Scientist: The target is a copper acquisition factor BIM1-like domain-containing protein from Hypocreales, possibly just one domain of it. What is the site like?

Colleague: It is a stretch of strands and loops that the binder, a 67-residue minibinder, meets mainly by pairing its third strand with a target strand. All structures and outcomes here are computed, and no affinity is measured.

Scientist: Here is the target sequence: MRSFIAIVALAGIASAHFRLKYPPTVGFEDDKEDTAPCGGFTPDLSKSDLPDFHTEGDAVAVRLSHPQSKWLFRVTTDPADDKSWEQIYPIVLQSGLGDFCLPALTVPDKYAGKKGVLSIVSSAVDGLLYQTAAVAVQAGSGLLAVLGGLWLL

And the starting binder: QPEIKISLEMFNGGNVQVQVTDGDEVRFLNVDLRSKEIKKVLDKLIENPPEYEKYFDKLEKLVLEEQ

The first round changes binder threonine 21 to arginine in strand 2 and phenylalanine 28 to alanine in strand 3. What happens?

Colleague: The design ranks far better and becomes the parent sequence. Arg21 reaches target Pro90, where threonine had no steady contact. Ala28 gives up target Gln94 but keeps Phe100 and the backbone hydrogen bonds to Leu93 and Ser95. Binder Gln17 now also meets Phe100. Removing the ring may relieve crowding, though either change could drive the gain.

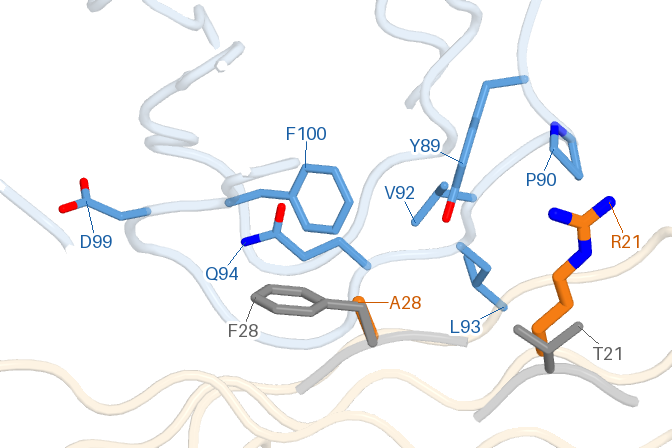
Phenylalanine 28 to alanine and threonine 21 to arginine near target Pro90, Gln94 and Phe100, with old side chains gray, new ones orange and target residues blue. Only one of the repeated predictions is pictured each time, with dashes for its possible hydrogen bonds; the text follows the consensus of the predictions, so the two can differ.

Scientist: What about alanine 28 to arginine, with glutamine 67 to leucine at the binder's tip?

Colleague: That ranks far worse, and no reliable complex is predicted. Arginine may be too long and charged beside target Phe100. Leucine also lacks the amide with which binder Gln67 can bond to the target's Leu97 backbone.

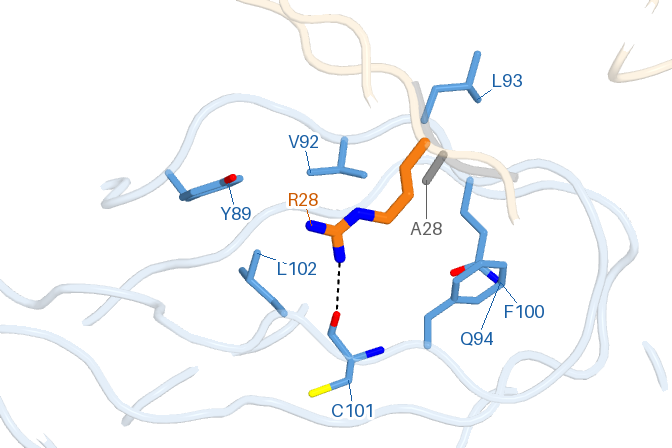
Alanine 28 to arginine near target Val92, Gln94 and Phe100.

Scientist: And glutamine 17 to tryptophan with arginine 21 to tyrosine, both in strand 2?

Colleague: Far worse than the parent sequence, with the binder's placement uncertain. Gln17 had hydrogen-bonded to the target's Cys101 backbone, and Arg21 lay against Pro90. Rigid rings may fit poorly where flexible side chains did.

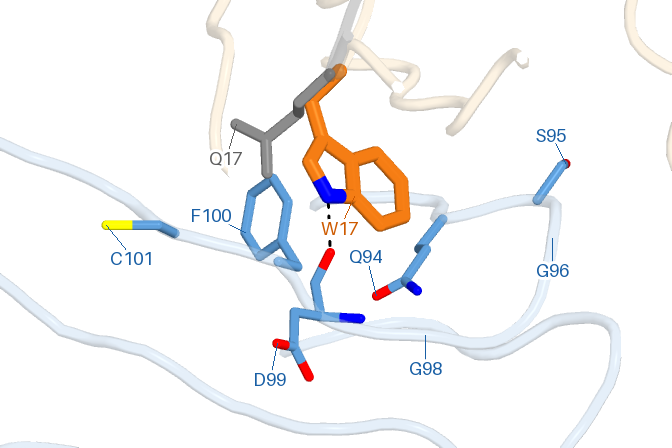
Glutamine 17 to tryptophan near target Asp99, Phe100 and Cys101.

Scientist: Suppose it is glutamine 17 to isoleucine and arginine 21 to methionine?

Colleague: The pair ranks worse. Ile17 still meets target Phe100, but its hydrocarbon side chain cannot bond to Cys101. Met21 leaves target Pro90 and only grazes Tyr89. Either loss could matter.

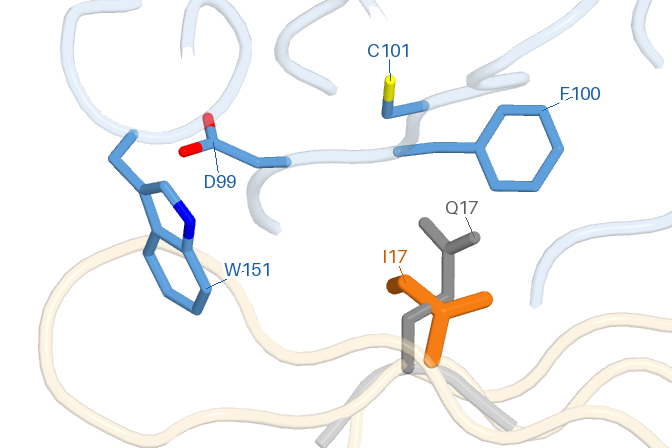
Glutamine 17 to isoleucine beside target Phe100 and Cys101.

Scientist: How about arginine 27 to asparagine in strand 3 and leucine 64 to asparagine in helix 2?

Colleague: The ranking is far worse, with no dependable binding arrangement. Arg27 only brushed target Leu93, while Leu64 rested on target Pro67 and Gln68. A short polar side chain may cover that patch poorly, but the two effects can't be separated.

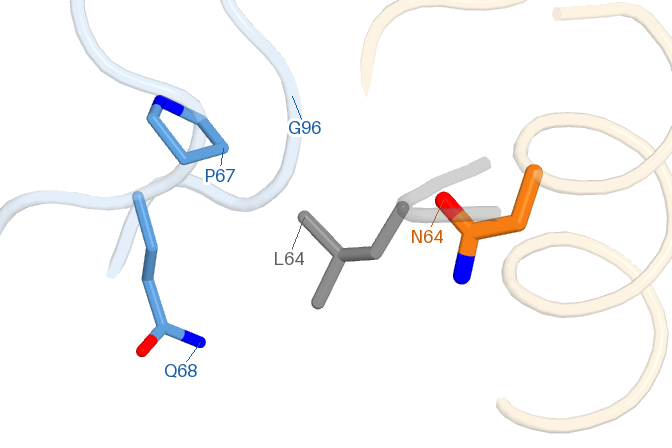
Leucine 64 to asparagine near target Pro67, Gln68 and Gly96.

Scientist: Next come phenylalanine 11 to tryptophan in strand 1, valine 26 to methionine in strand 3, and alanine 28 to threonine.

Colleague: Together they rank far worse. Trp11 keeps little of phenylalanine's contact with target Asp99. Met26 trades target Pro90 for Tyr89, and Thr28 adds Val92 and Gln94. The strand pairing survives, so the extra bulk may simply fit less well.

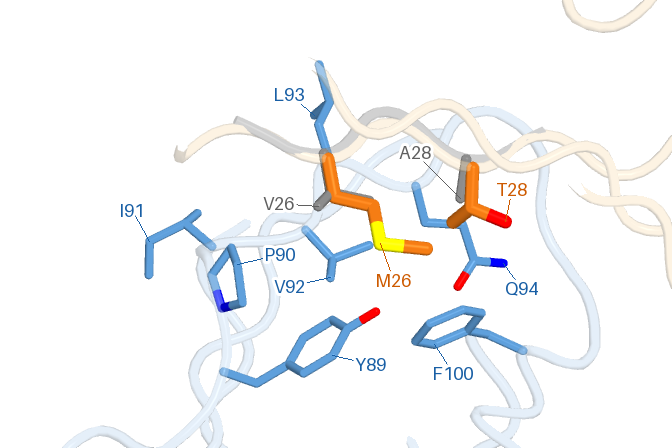
Alanine 28 to threonine and valine 26 to methionine along target Tyr89 to Gln94, with Phe100.

Scientist: What of isoleucine 4 to valine in a loop, glutamine 19 to methionine in strand 2, and lysine 58 to glutamate in helix 2?

Colleague: This ranks far better, and all three carry forward. Position 19 exchanges a hydrogen bond to target Tyr89 for packing against Phe100 and Leu102, nonpolar partners that suit methionine. That is the likeliest cause, since positions 4 and 58 have no steady target contact before or after, but it isn't isolated.

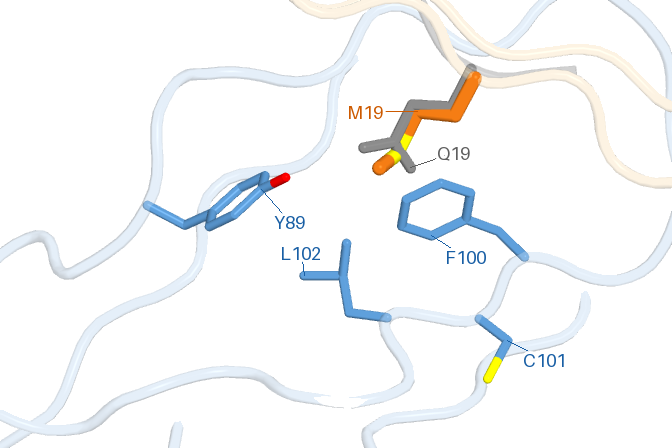
Glutamine 19 to methionine among target Tyr89, Phe100 and Leu102.

Scientist: Then leucine 8 to tyrosine in strand 1 and glutamate 25 to valine in strand 3?

Colleague: It ranks worse, which the contacts don't explain. Val25 gains contact with target Leu93, binder Val26 adds a backbone bond to Ile91, and position 8 stays off the interface. The cost might lie within the binder's fold.

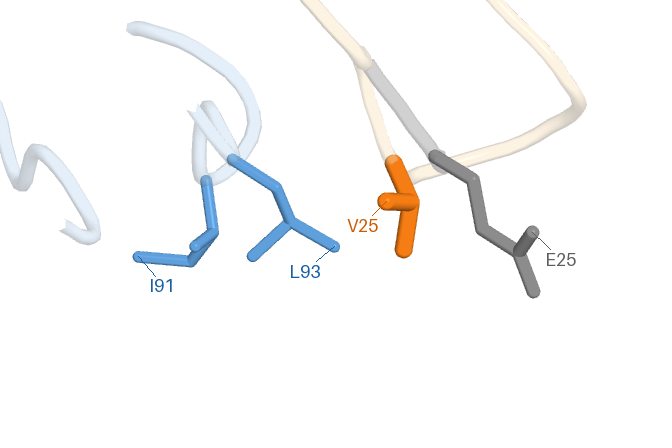
Glutamate 25 to valine near target Ile91 and Leu93.

Scientist: How do phenylalanine 11 to isoleucine and leucine 64 to tyrosine fare?

Colleague: They rank about the same, so the parent sequence stays. Ile11 loses target Cys101 and scarcely reaches Asp99. Leu64 touches the target only lightly by now, whereas Tyr64 packs against Pro67 and Ser95 and bonds to the Pro67 and Gly96 backbone. Gain and loss may cancel.

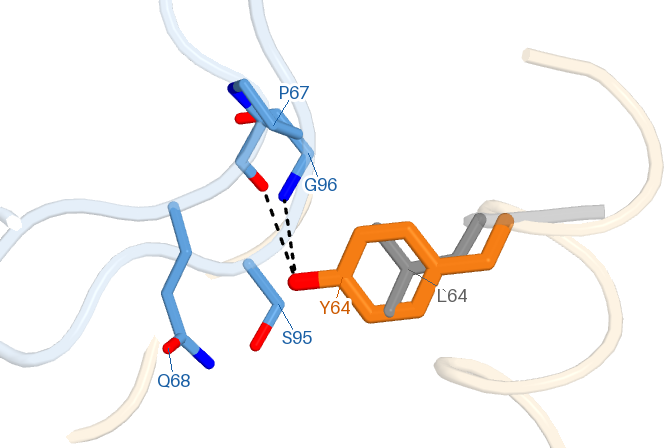
Leucine 64 to tyrosine beside target Pro67, Ser95 and Gly96.

Scientist: And lysine 5 to glutamate in strand 1, with serine 35 to asparagine in a loop?

Colleague: That design ranks far worse. Neither position has a steady target contact before or after, so the interface offers no explanation.

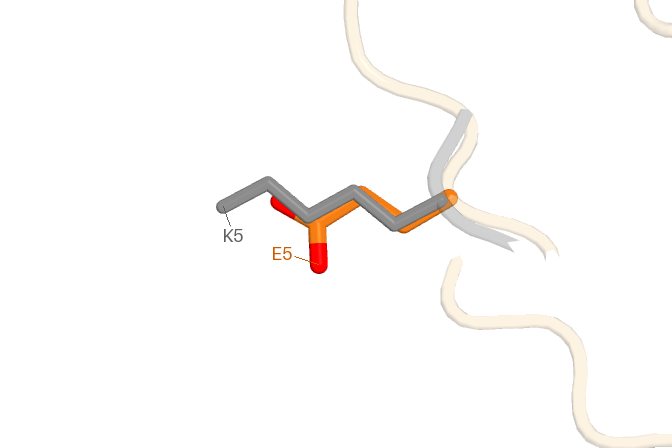
Lysine 5 to glutamate, with no target residue close enough to draw.

Scientist: What about glutamate 9 to phenylalanine in strand 1 and asparagine 30 to valine in strand 3?

Colleague: The ranking is essentially unchanged. Phe9 keeps target Pro103 and adds Cys101. Val30 cannot make asparagine's hydrogen bond to the target's Asp99 backbone, which may offset the added packing.

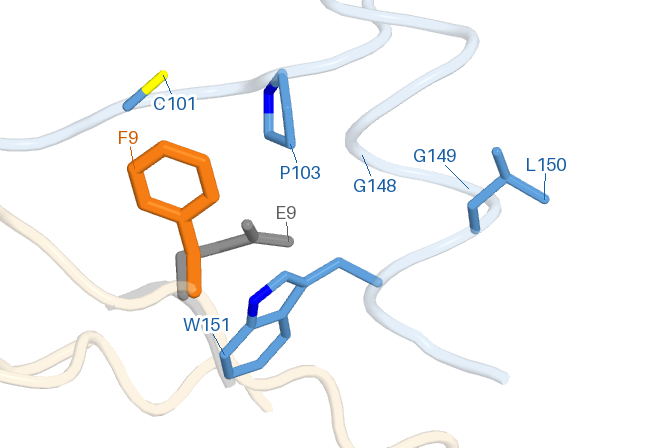
Glutamate 9 to phenylalanine near target Cys101 and Pro103.

Scientist: Take valine 26 to alanine and glutamine 67 to serine.

Colleague: Those rank worse. Ala26 keeps the strand pairing and target Val92 but loses Tyr89 and Pro90. Ser67 loses glutamine's hold on target Gly96 and Leu97. Both side chains seem too short.

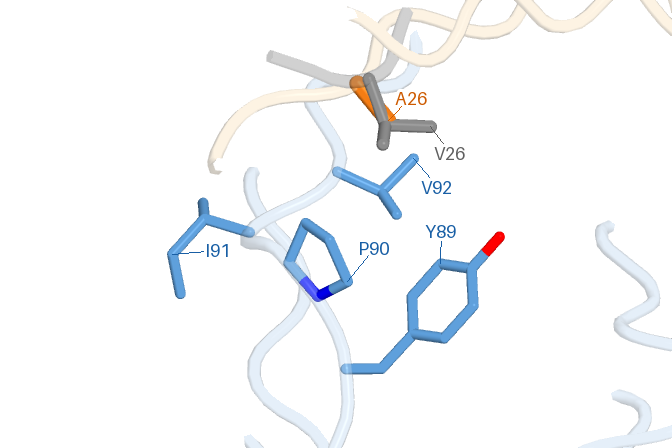
Valine 26 to alanine near target Tyr89, Pro90 and Val92.

Scientist: And at the same positions, valine 26 to asparagine and glutamine 67 to threonine?

Colleague: Far worse, even though binder Met19 and Asn30 gain contacts. Asn26 bonds to the target's Pro90 backbone but no longer packs against Tyr89 or Pro90, and its amide may suit this largely nonpolar patch poorly. Thr67 touches target Leu97 without the hydrogen bond.

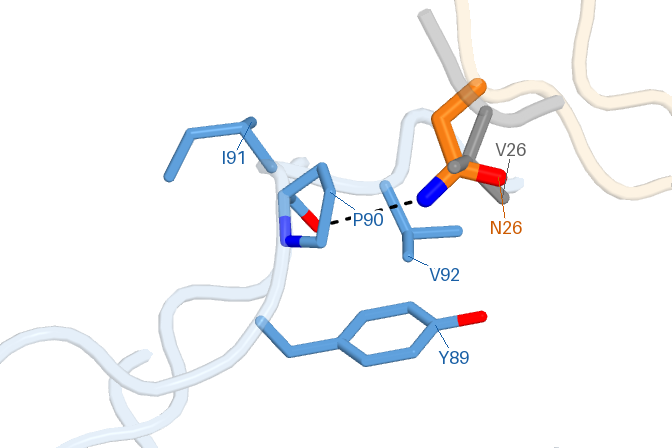
Valine 26 to asparagine beside target Tyr89, Pro90 and Val92.

Scientist: What comes of glutamate 9 to lysine, with leucine 29 to glutamine in strand 3?

Colleague: A worse ranking. Lys9 shifts from target Pro103 to Cys101, and Gln29 only skims Ser95, where leucine packed. Binder Asn30 gains contacts with target Ser95 and Gly96, evidently without making up the difference.

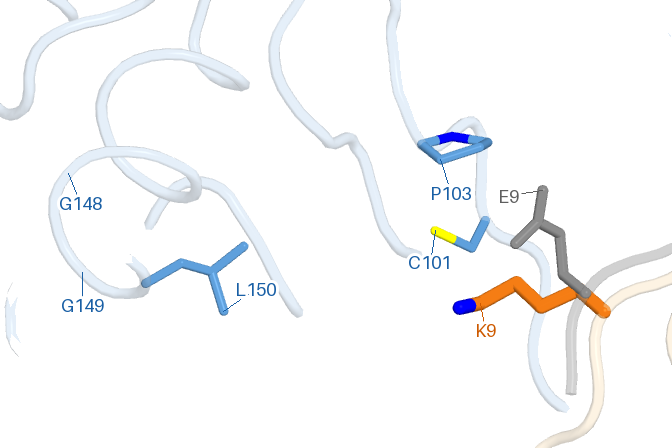
Glutamate 9 to lysine near target Cys101 and Pro103.

Scientist: Consider phenylalanine 11 to glutamate, leucine 29 to glutamate and leucine 64 to alanine.

Colleague: The combination ranks far worse. Glu11 leaves target Asp99 and Cys101 and just brushes Arg63, perhaps repelled by the aspartate. Glu29 still meets target Ser95, but Ala64 has no steady contact, and binder Gln67 loses Gly96 and Leu97. Removing three hydrophobic side chains appears to loosen both ends of the interface.

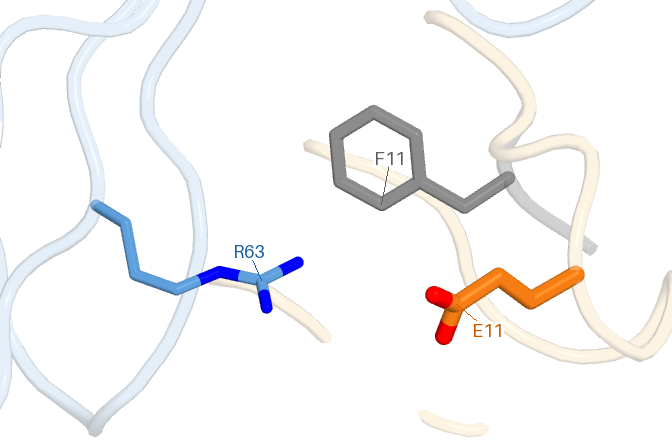
Phenylalanine 11 to glutamate near target Arg63, with the old binder laid onto the new pose.

Scientist: How about lysine 5 to glutamate together with glutamate 9 to leucine?

Colleague: This ranks better and becomes the parent sequence. Leu9 moves from target Pro103 to Cys101, a plausible partner for a nonpolar side chain. Lysine reached Cys101 too, so contact alone is no guarantee, and neither change is isolated. Glu5 stays off the interface, and being tolerated here, it casts suspicion on Asn35 for the earlier drop.

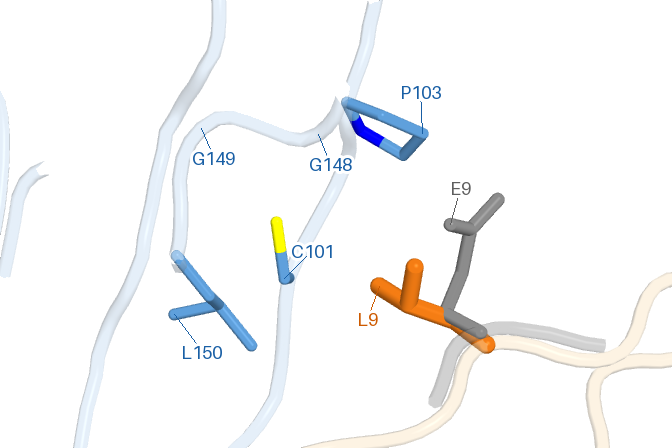
Glutamate 9 to leucine near target Cys101 and Pro103.

Scientist: And valine 26 to isoleucine, with glutamate 60 to leucine in helix 2?

Colleague: It ranks worse. Ile26 keeps valine's contacts, but Leu60 lies against target Ser95 without glutamate's hydrogen bond, and binder Gln67 stops packing against Gly96 and Leu97. The lost bond may have steadied the helix end, although isoleucine's extra bulk could contribute.

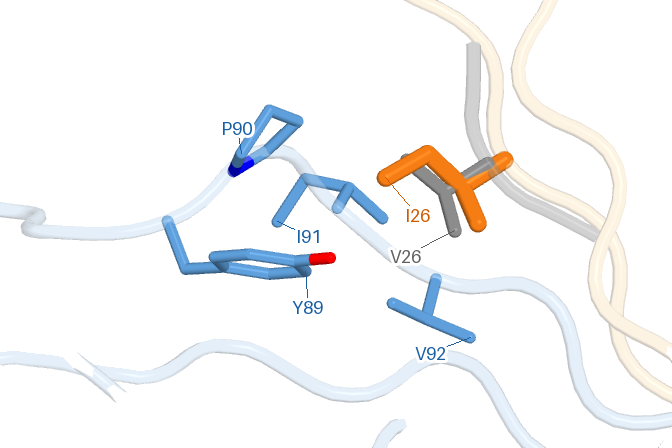
Valine 26 to isoleucine beside target Tyr89, Pro90 and Val92.

Scientist: Which design is best overall?

Colleague: The parent sequence from round 16. It carries Val4, Glu5, Leu9, Met19, Arg21, Ala28 and Glu58, ranks far better than the start, and has a confidently predicted interface.

Its sequence is: QPEVEISLLMFNGGNVQVMVRDGDEVRALNVDLRSKEIKKVLDKLIENPPEYEKYFDELEKLVLEEQ

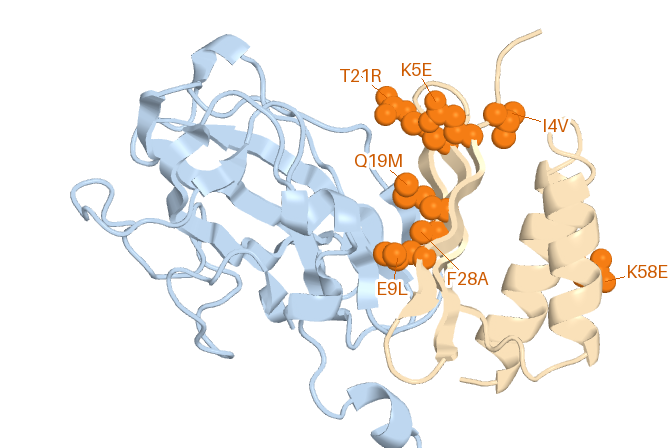
The final complex, with the target pale blue, the binder pale orange and side chains that differ from the start as orange spheres.

Scientist: So what does this target want from a binder?

Colleague: The predictions favor a strand whose backbone pairs with target Leu93 and Ser95 through binder positions 26 and 28. They favor compact, nonpolar side chains there: valine at 26 against target Tyr89, Pro90 and Val92, and alanine at 28 against Phe100. Around these, binder Met19 covers target Phe100 and Leu102, Leu9 and Phe11 meet Cys101, Leu29 rests on Ser95, and the long Arg21 reaches Pro90.

They also favor keeping polar side chains that hydrogen-bond to the target: binder Gln17, Asn30 and Gln67 to the backbone of Cys101, Asp99 and Leu97 respectively, and Glu60 to Ser95.

Changes always came in groups, so single preferences are inferences. Still, the predictions argue against bulk at binder position 28, rings at 17 and 21, polar replacements at 11, 26 and 29, and shorter side chains at 64 and 67.